# Recognition around a tryptophan of RsfS

A tryptophan on a β-strand marks this site on the ribosomal silencing factor RsfS from a Caldisericota bacterium. Around it lie an acidic loop, a pair of tyrosines and a hydrophobic patch. A 66-residue minibinder covers them with two helices and the loop between.

Target sequence: MEKDYKKLVRIAARNLYNKQAENVFIYDVRNVSPFFDWVLVATGKNETHLRALLESLVEEMEKNFLSPHHIEGEEGKRWVVIDYKGFVVHIFLPEVRRYYEFDRIFEGMKKLRFVYRK

Starting binder: MLERILELINKIVENPPENARSLYRQLKSLAIGFVKSPEYEGSTIEEIRRDFEEFAKEVEEAIEKQ

Structure prediction before any mutation:
Amino acid sequence: MEKDYKKLVRIAARNLYNKQAENVFIYDVRNVSPFFDWVLVATGKNETHLRALLESLVEEMEKNFLSPHHIEGEEGKRWVVIDYKGFVVHIFLPEVRRYYEFDRIFEGMKKLRFVYRK
Amino acid sequence: MLERILELINKIVENPPENARSLYRQLKSLAIGFVKSPEYEGSTIEEIRRDFEEFAKEVEEAIEKQ
């Protein structure tokens, strides 16, 4: 039986969105990845904001009994990757996201909604 | 997908981010999964593995030059 990673990744995305992360998307990669189901992407406005986003996310997921398996990039605060096994979170500075164009990998793929009516 | 993954790897080689090794592993996983899909017609899994072996060397060399 699958852990409820769909629910968990939506909680993660709402946390980032509520903390004012920009361009928050969840890509559905279940059809192409044997290891993770979802890729969550978000942009922090600057290094201070990116750090706050990371701290808030980790704290929120701990309340849901999910600890990161691995975190990379946290010292540089330009592009942080948080591996939660069932999904992976990418938090970028704006210029980093534009330069690498990470989102283009997922062109044409479905997105998971996480914000409904206000 | 495969073309976009290769484009990203080239950018990683040109300017490796701090998390370059983790990115490489994720991208390899996605590429292999994509070429195994029944709709994909093109490179074989062996060709993808060979390409990614060369990419691994390029990524490590680029990291060393930082």

Every structure and binding outcome here is a prediction, with no experimental measurement behind it. Mutations are always in the binder, and each design is made from, and compared with, the best so far, called the parent.

## The first helix and the loop over the strands

The first design combines R4K, N19D and R25Y. Binder R4 lies against target R104 and I105 and pairs with E107, binder N19 hydrogen-bonds to the backbone of target W79, and binder R25 pairs with target E72. Under these mutations, predicted affinity falls steeply. No reliable complex emerges, and the blame cannot be divided among them.

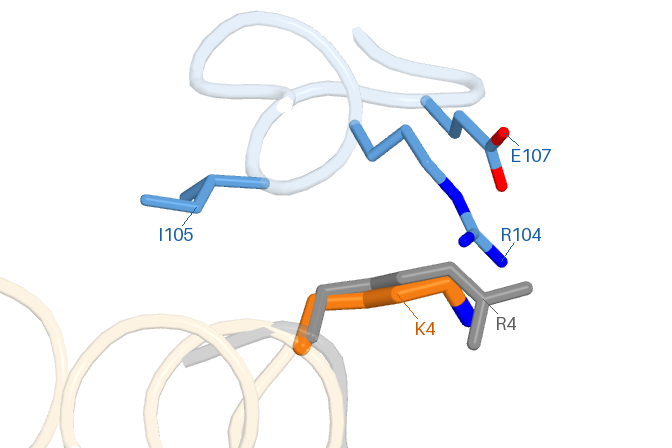
R4K beside target R104, I105 and E107, with the old side chain gray, the new one orange and target residues blue. Throughout, dashed lines are the polar contacts of just the one model drawn; the text goes by what most predictions agree on, which may be fewer bonds.

L8F enlarges a leucine nestled among target Y100, F102 and I105. The mutation is predicted to reduce affinity. The ring keeps those neighbours and reaches target W79, while binder I12 gains W79 and Y100. The added contacts do not explain the loss, though crowding is possible.

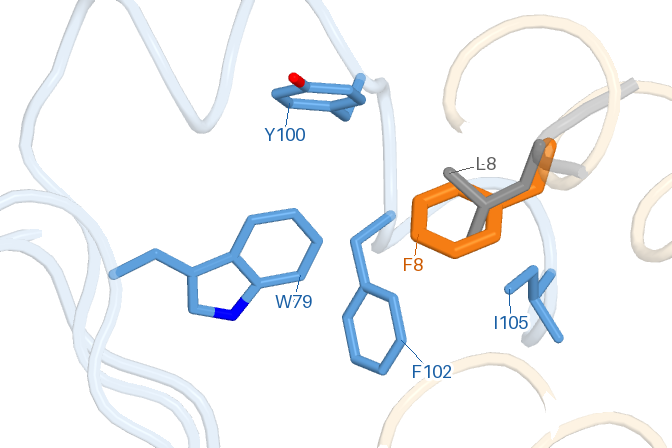
L8F among target W79, Y100, F102 and I105.

E18K reverses the charge of a loop glutamate that touches target G73, hydrogen-bonds to the G76 backbone and sits near the like-charged E75. The variant's computed affinity is lower than the parent's. Lysine only grazes the glycines, suggesting that the hydrogen bond outweighs any repulsion.

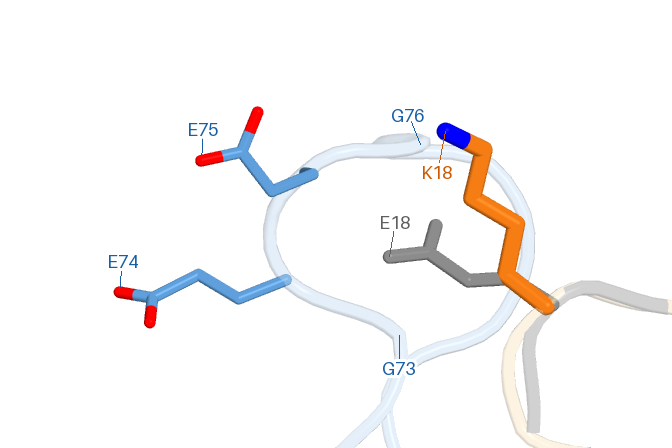
E18K beside target G73, E74, E75 and G76.

E18P replaces the same partner of target G76 with proline. The prediction calls this design worse. Proline makes no lasting contact, which again points to the value of glutamate's hydrogen bond.

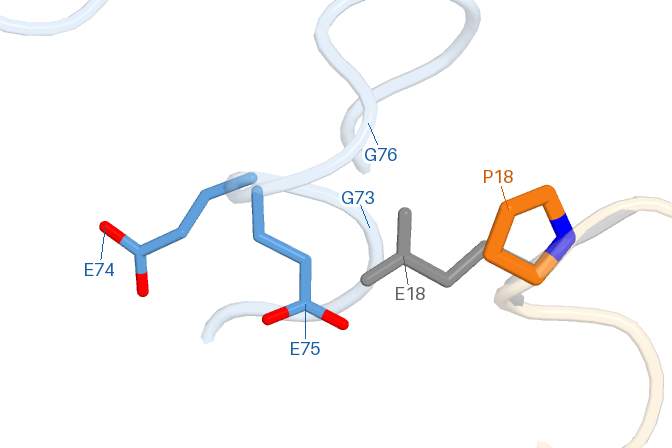
E18P beside the target loop from G73 to G76.

R4Y puts an aromatic ring where arginine meets target R104, I105 and E107. When it enters the parent, modelled binding declines sharply. The binder cannot be placed with confidence, so one can only guess that this charged edge suits a flexible cation better than a broad ring.

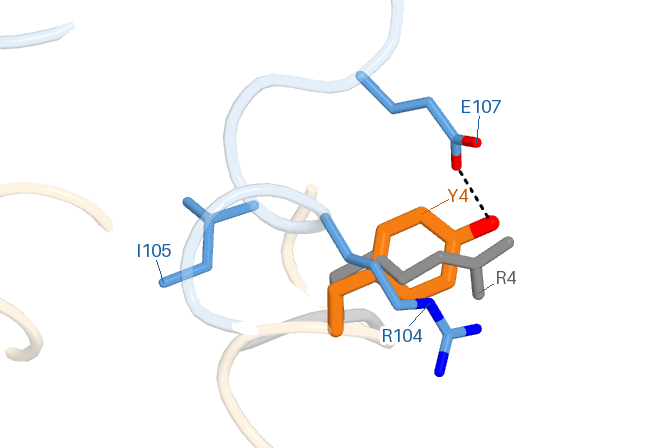
R4Y near target R104, I105 and E107.

N19P removes the loop asparagine that rests on target E72 and V81 and bonds to the W79 backbone. With it, the binder is expected to bind much more tightly, and this design becomes the parent. Proline gives up the hydrogen bond but lies against E72, W79 and V81, while binder S22 gains a backbone hydrogen bond to E72 and contact with V81. The ring probably stiffens the loop while offering the strands a nonpolar face.

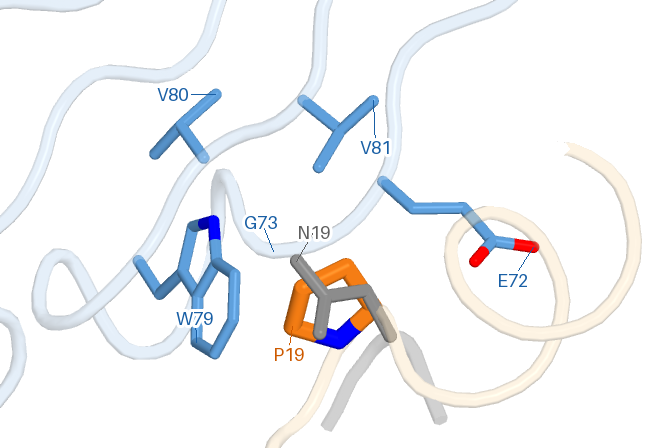
N19P with target E72, W79 and V81.

## The hydrophobic patch and its margins

I32E places a charge at a loop position that has no stable contact with the target. Under I32E, predicted affinity moves upward, and the mutation is kept. The glutamate also finds no steady partner, and binder S22 loses a hydrogen bond to target E72, so the contacts leave the gain unexplained.

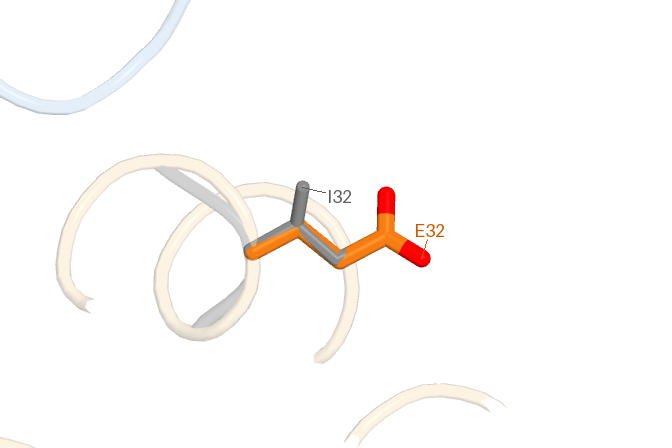
I32E, with no target residue near enough to draw.

E14I, L30M and F34L come together. Binder L30, on the second helix, sits against target V29, F36 and F106, while binder E14 and F34 brush target Y99 and V32, respectively. The set is computed to be strongly affinity-reducing. M30 trades V29 for V32, L34 settles on V32, and I14 has no steady contact. Binder R25 loses its salt bridge to target E72, although binder S22 regains its hydrogen bond there. No single cause can be isolated.

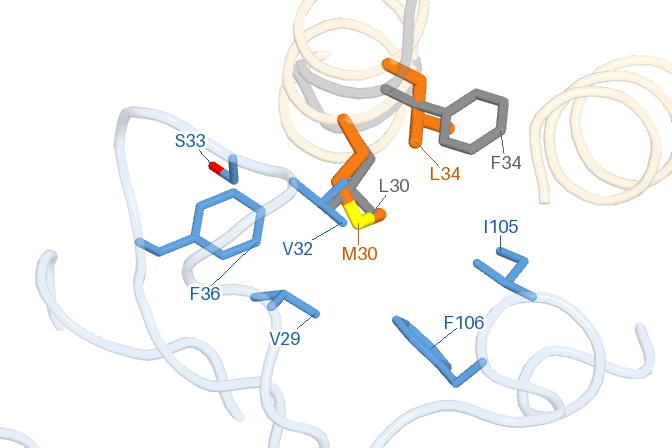
L30M and F34L with target V29, V32, F36 and F106.

R4L, P17H and F34Y alter the arginine paired with target E107, the proline resting on target W79 and Y100, and the phenylalanine skimming target V32. Predicted affinity is far lower than the parent's. No dependable binding geometry results. Disturbing the proline's aromatic contacts is one possible cause among several.

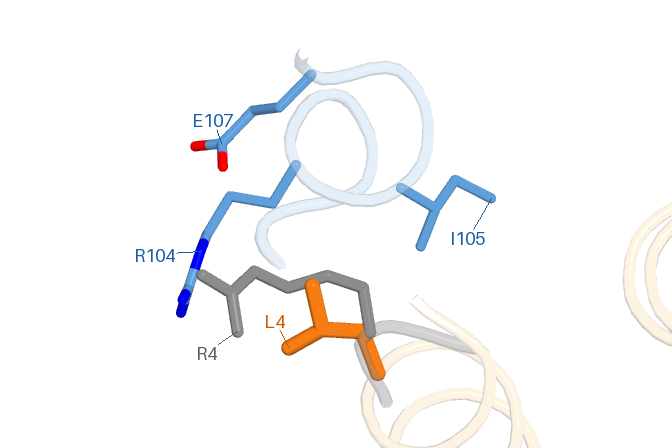
R4L near target R104, I105 and E107.

The next design carries M1Y, E7W and F34I. Binder M1 touches target V32, I105 and M109, whereas binder E7 and F34 scarcely reach target R104 and V32. The computed verdict is much worse. Y1 retains only M109, W7 meets target Y100 and E101, and I34 rests on V32. The new packing may not repay what methionine provides, but the effects are confounded.

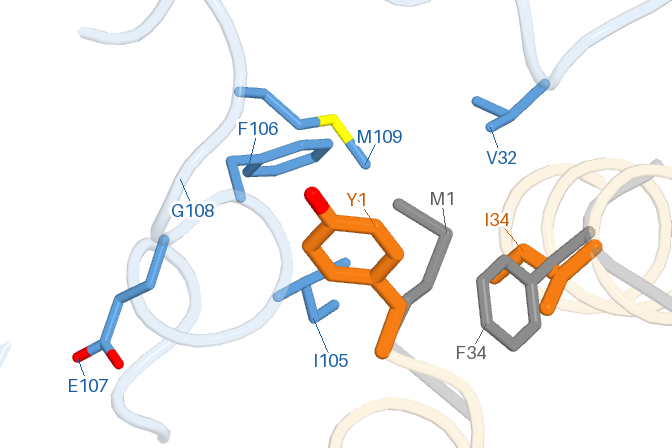
M1Y and F34I with target V32, I105, F106 and M109.

R4K now appears alone, shortening the side chain that lies along target R104 and I105 and pairs with E107. When it is introduced, predicted binding holds about steady, and the parent stays. Lysine keeps the packing without the salt bridge, which therefore seems dispensable.

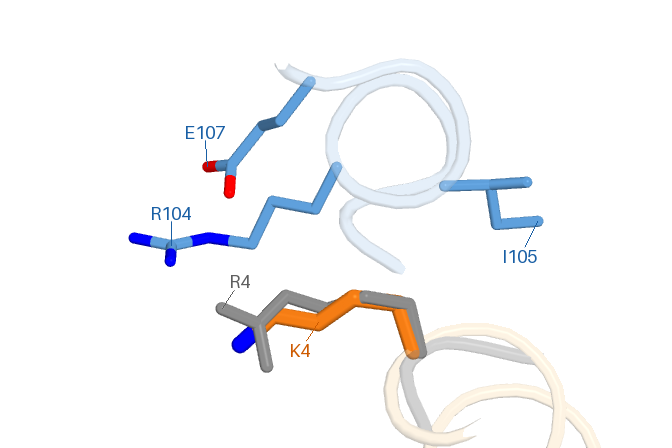
R4K with target R104, I105 and E107.

I5R replaces a first-helix isoleucine that leans on target I105. With I5R, the binder is expected to bind far less tightly. Arginine still reaches I105, but binder M1 loses target V32 and I105, even as binder L8 and I12 gain contacts. A long, charged side chain probably disrupts this nonpolar cluster.

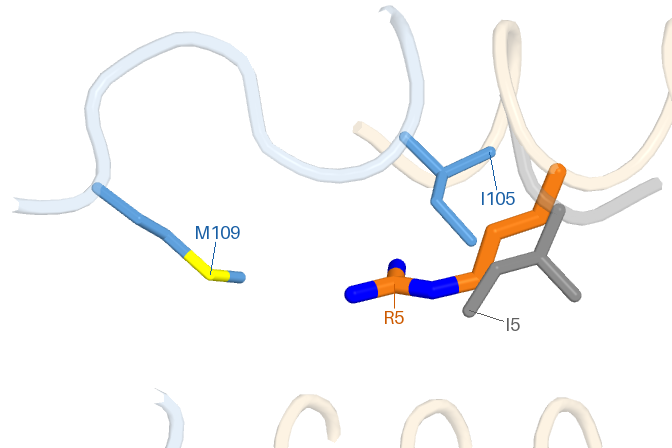
I5R beside target I105 and M109.

S37P and E64K change a loop residue and a third-helix residue, neither in regular contact with the target. Under this pair, modelled affinity rises, and both are carried forward. Both remain off the interface, yet binder I12 gains target Y100, and binder R21 and S22 gain hydrogen bonds to target E72 as binder R25 loses its salt bridge. An indirect effect on the binder's shape is plausible, from either mutation or both.

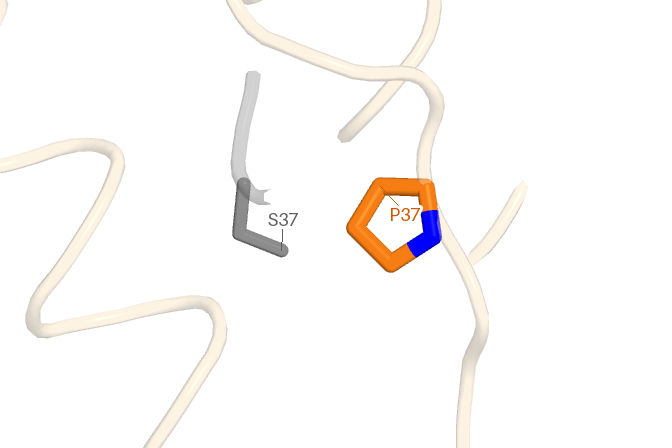
S37P, with the old binder overlaid on the new pose and no target residue near enough to draw.

E14N, L23S and L30F affect a glutamate grazing target Y99, a leucine on target W79, and the leucine against target V29, F36 and F106. The combination is predicted to be strongly affinity-reducing. N14 makes no stable contact, S23 still touches W79, and F30 exchanges F36 for target V32 and S33. Binder S29 also loses F36, and binder R21 its bond to target E72, so the second helix may sit less well.

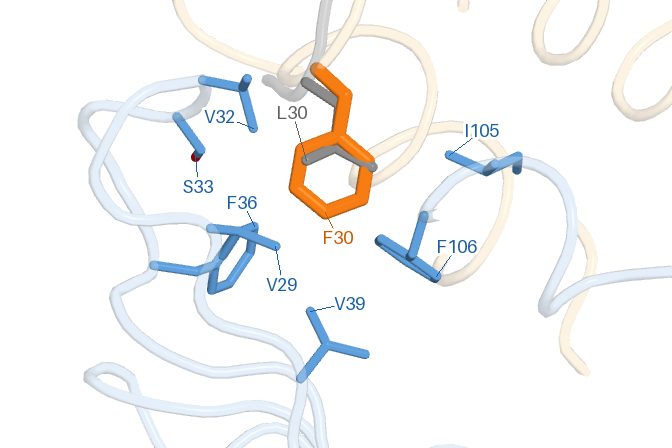
L30F with target V29, V32, S33, F36 and F106.

R4K is tried on the current parent, where arginine still meets target R104, I105 and E107. The variant's computed affinity is about the same, and it is not adopted. Again the packing survives and the salt bridge goes, apparently at little cost.

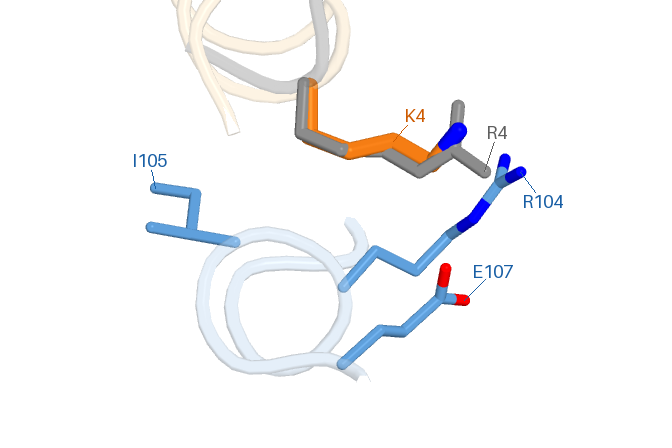
R4K alongside target R104, I105 and E107.

R4L, L30W and E32W replace that arginine, the leucine on target V29, F36 and F106, and a glutamate that now touches target P34. The predicted result is worse. L4 keeps its packing but no salt bridge, W32 leaves P34, and W30 swaps V29 and F36 for target S33, V39 and F102. Binder R25 newly pairs with target D83. Tryptophan may be too bulky at position 30, though it is not tested alone.

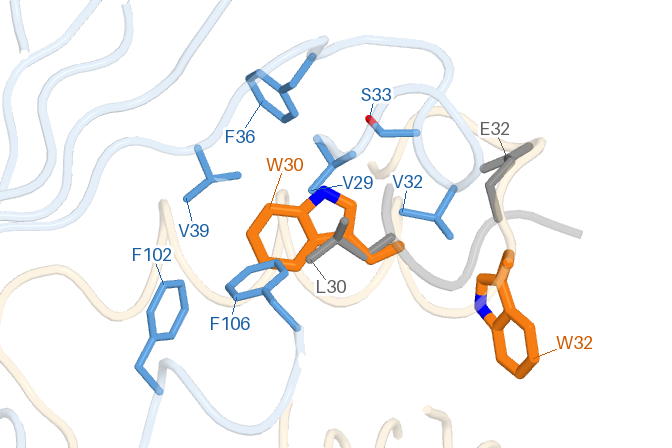
L30W and E32W with target V29, S33, F36, V39, F102 and F106.

## The aromatic centre and the periphery

L23N makes a polar residue of the second-helix leucine touching target W79. When it enters the parent, modelled binding is essentially unchanged, and leucine is retained. Asparagine still lies against W79, suggesting that this contact need not be strongly hydrophobic.

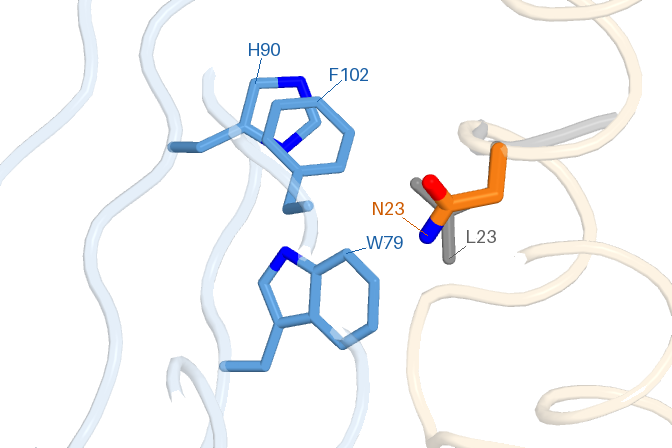
L23N with target W79, H90 and F102.

P16A removes a loop proline that only skims target Y100. With P16A, the binder is expected to bind much less tightly. Alanine has no persistent contact, but so small a change hardly explains the result. Proline more likely holds the loop in shape for its neighbours.

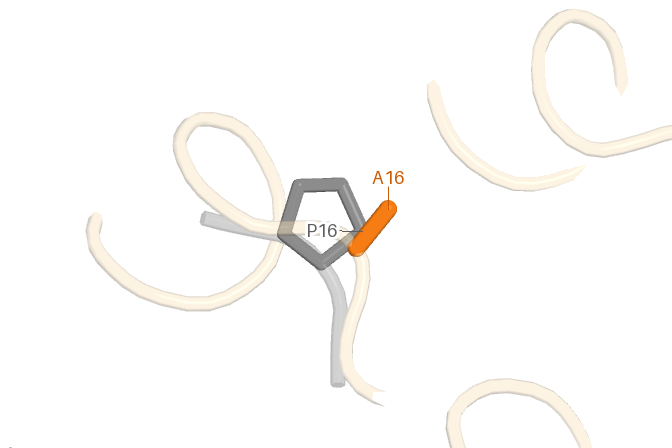
P16A, with no target residue within drawing range.

R4K is combined with F34K and Y40F. The arginine contacts target R104, I105 and E107, while the two aromatic loop residues have no steady target partner. Under these mutations, predicted affinity moves upward, and the design becomes the parent. K4 packs without the salt bridge, and K34 and F40 stay off the interface. Since R4K alone is neutral on this parent, the gain probably involves one or both loop mutations, for reasons the contacts do not reveal.

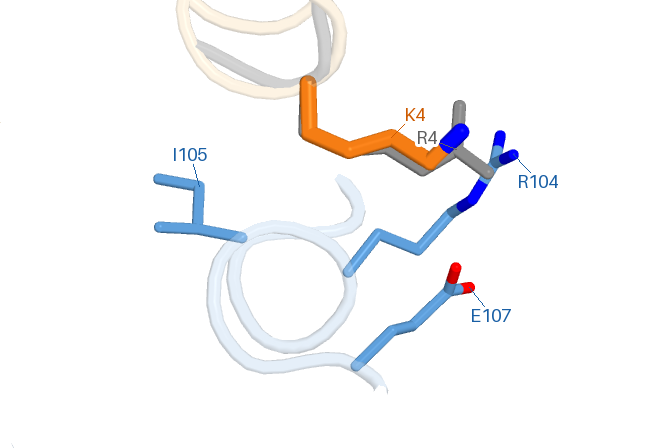
R4K next to target R104, I105 and E107.

## The interface as a whole

The best design carries R4K, N19P, I32E, F34K, S37P, Y40F and E64K. It is predicted to bind far better than the starting binder, with a confidently modelled interface.

Final binder: MLEKILELINKIVENPPEPARSLYRQLKSLAEGKVKPPEFEGSTIEEIRRDFEEFAKEVEEAIKKQ

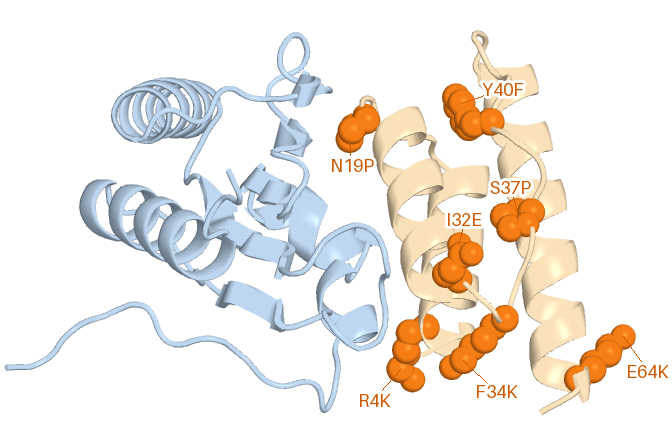
The final complex, with the target pale blue, the binder pale orange and side chains that differ from the start as orange spheres.

Along the target's Y100, F102 and I105, the predictions favor aliphatic side chains, supplied by binder M1, I5, L8 and I12. Arginine at position 5 and phenylalanine at 8 are disfavored, while position 4 accepts arginine or lysine but not tyrosine. Binder K11 pairs with target E101 and binder Q26 bonds to target H90, though neither is tested by mutation.

Around target W79, the predictions favor a proline-rich binder loop, with P16 and P19 individually supported and E18 bonding to the target G76 backbone. Binder position 23 tolerates leucine or asparagine. Against target F36 and F106, leucine is the safest choice at position 30, although its replacements lose only in company with other mutations. Added bulk at the interface brings no predicted gain in these designs, whereas a proline over the strands and some changes outside the contact surface do.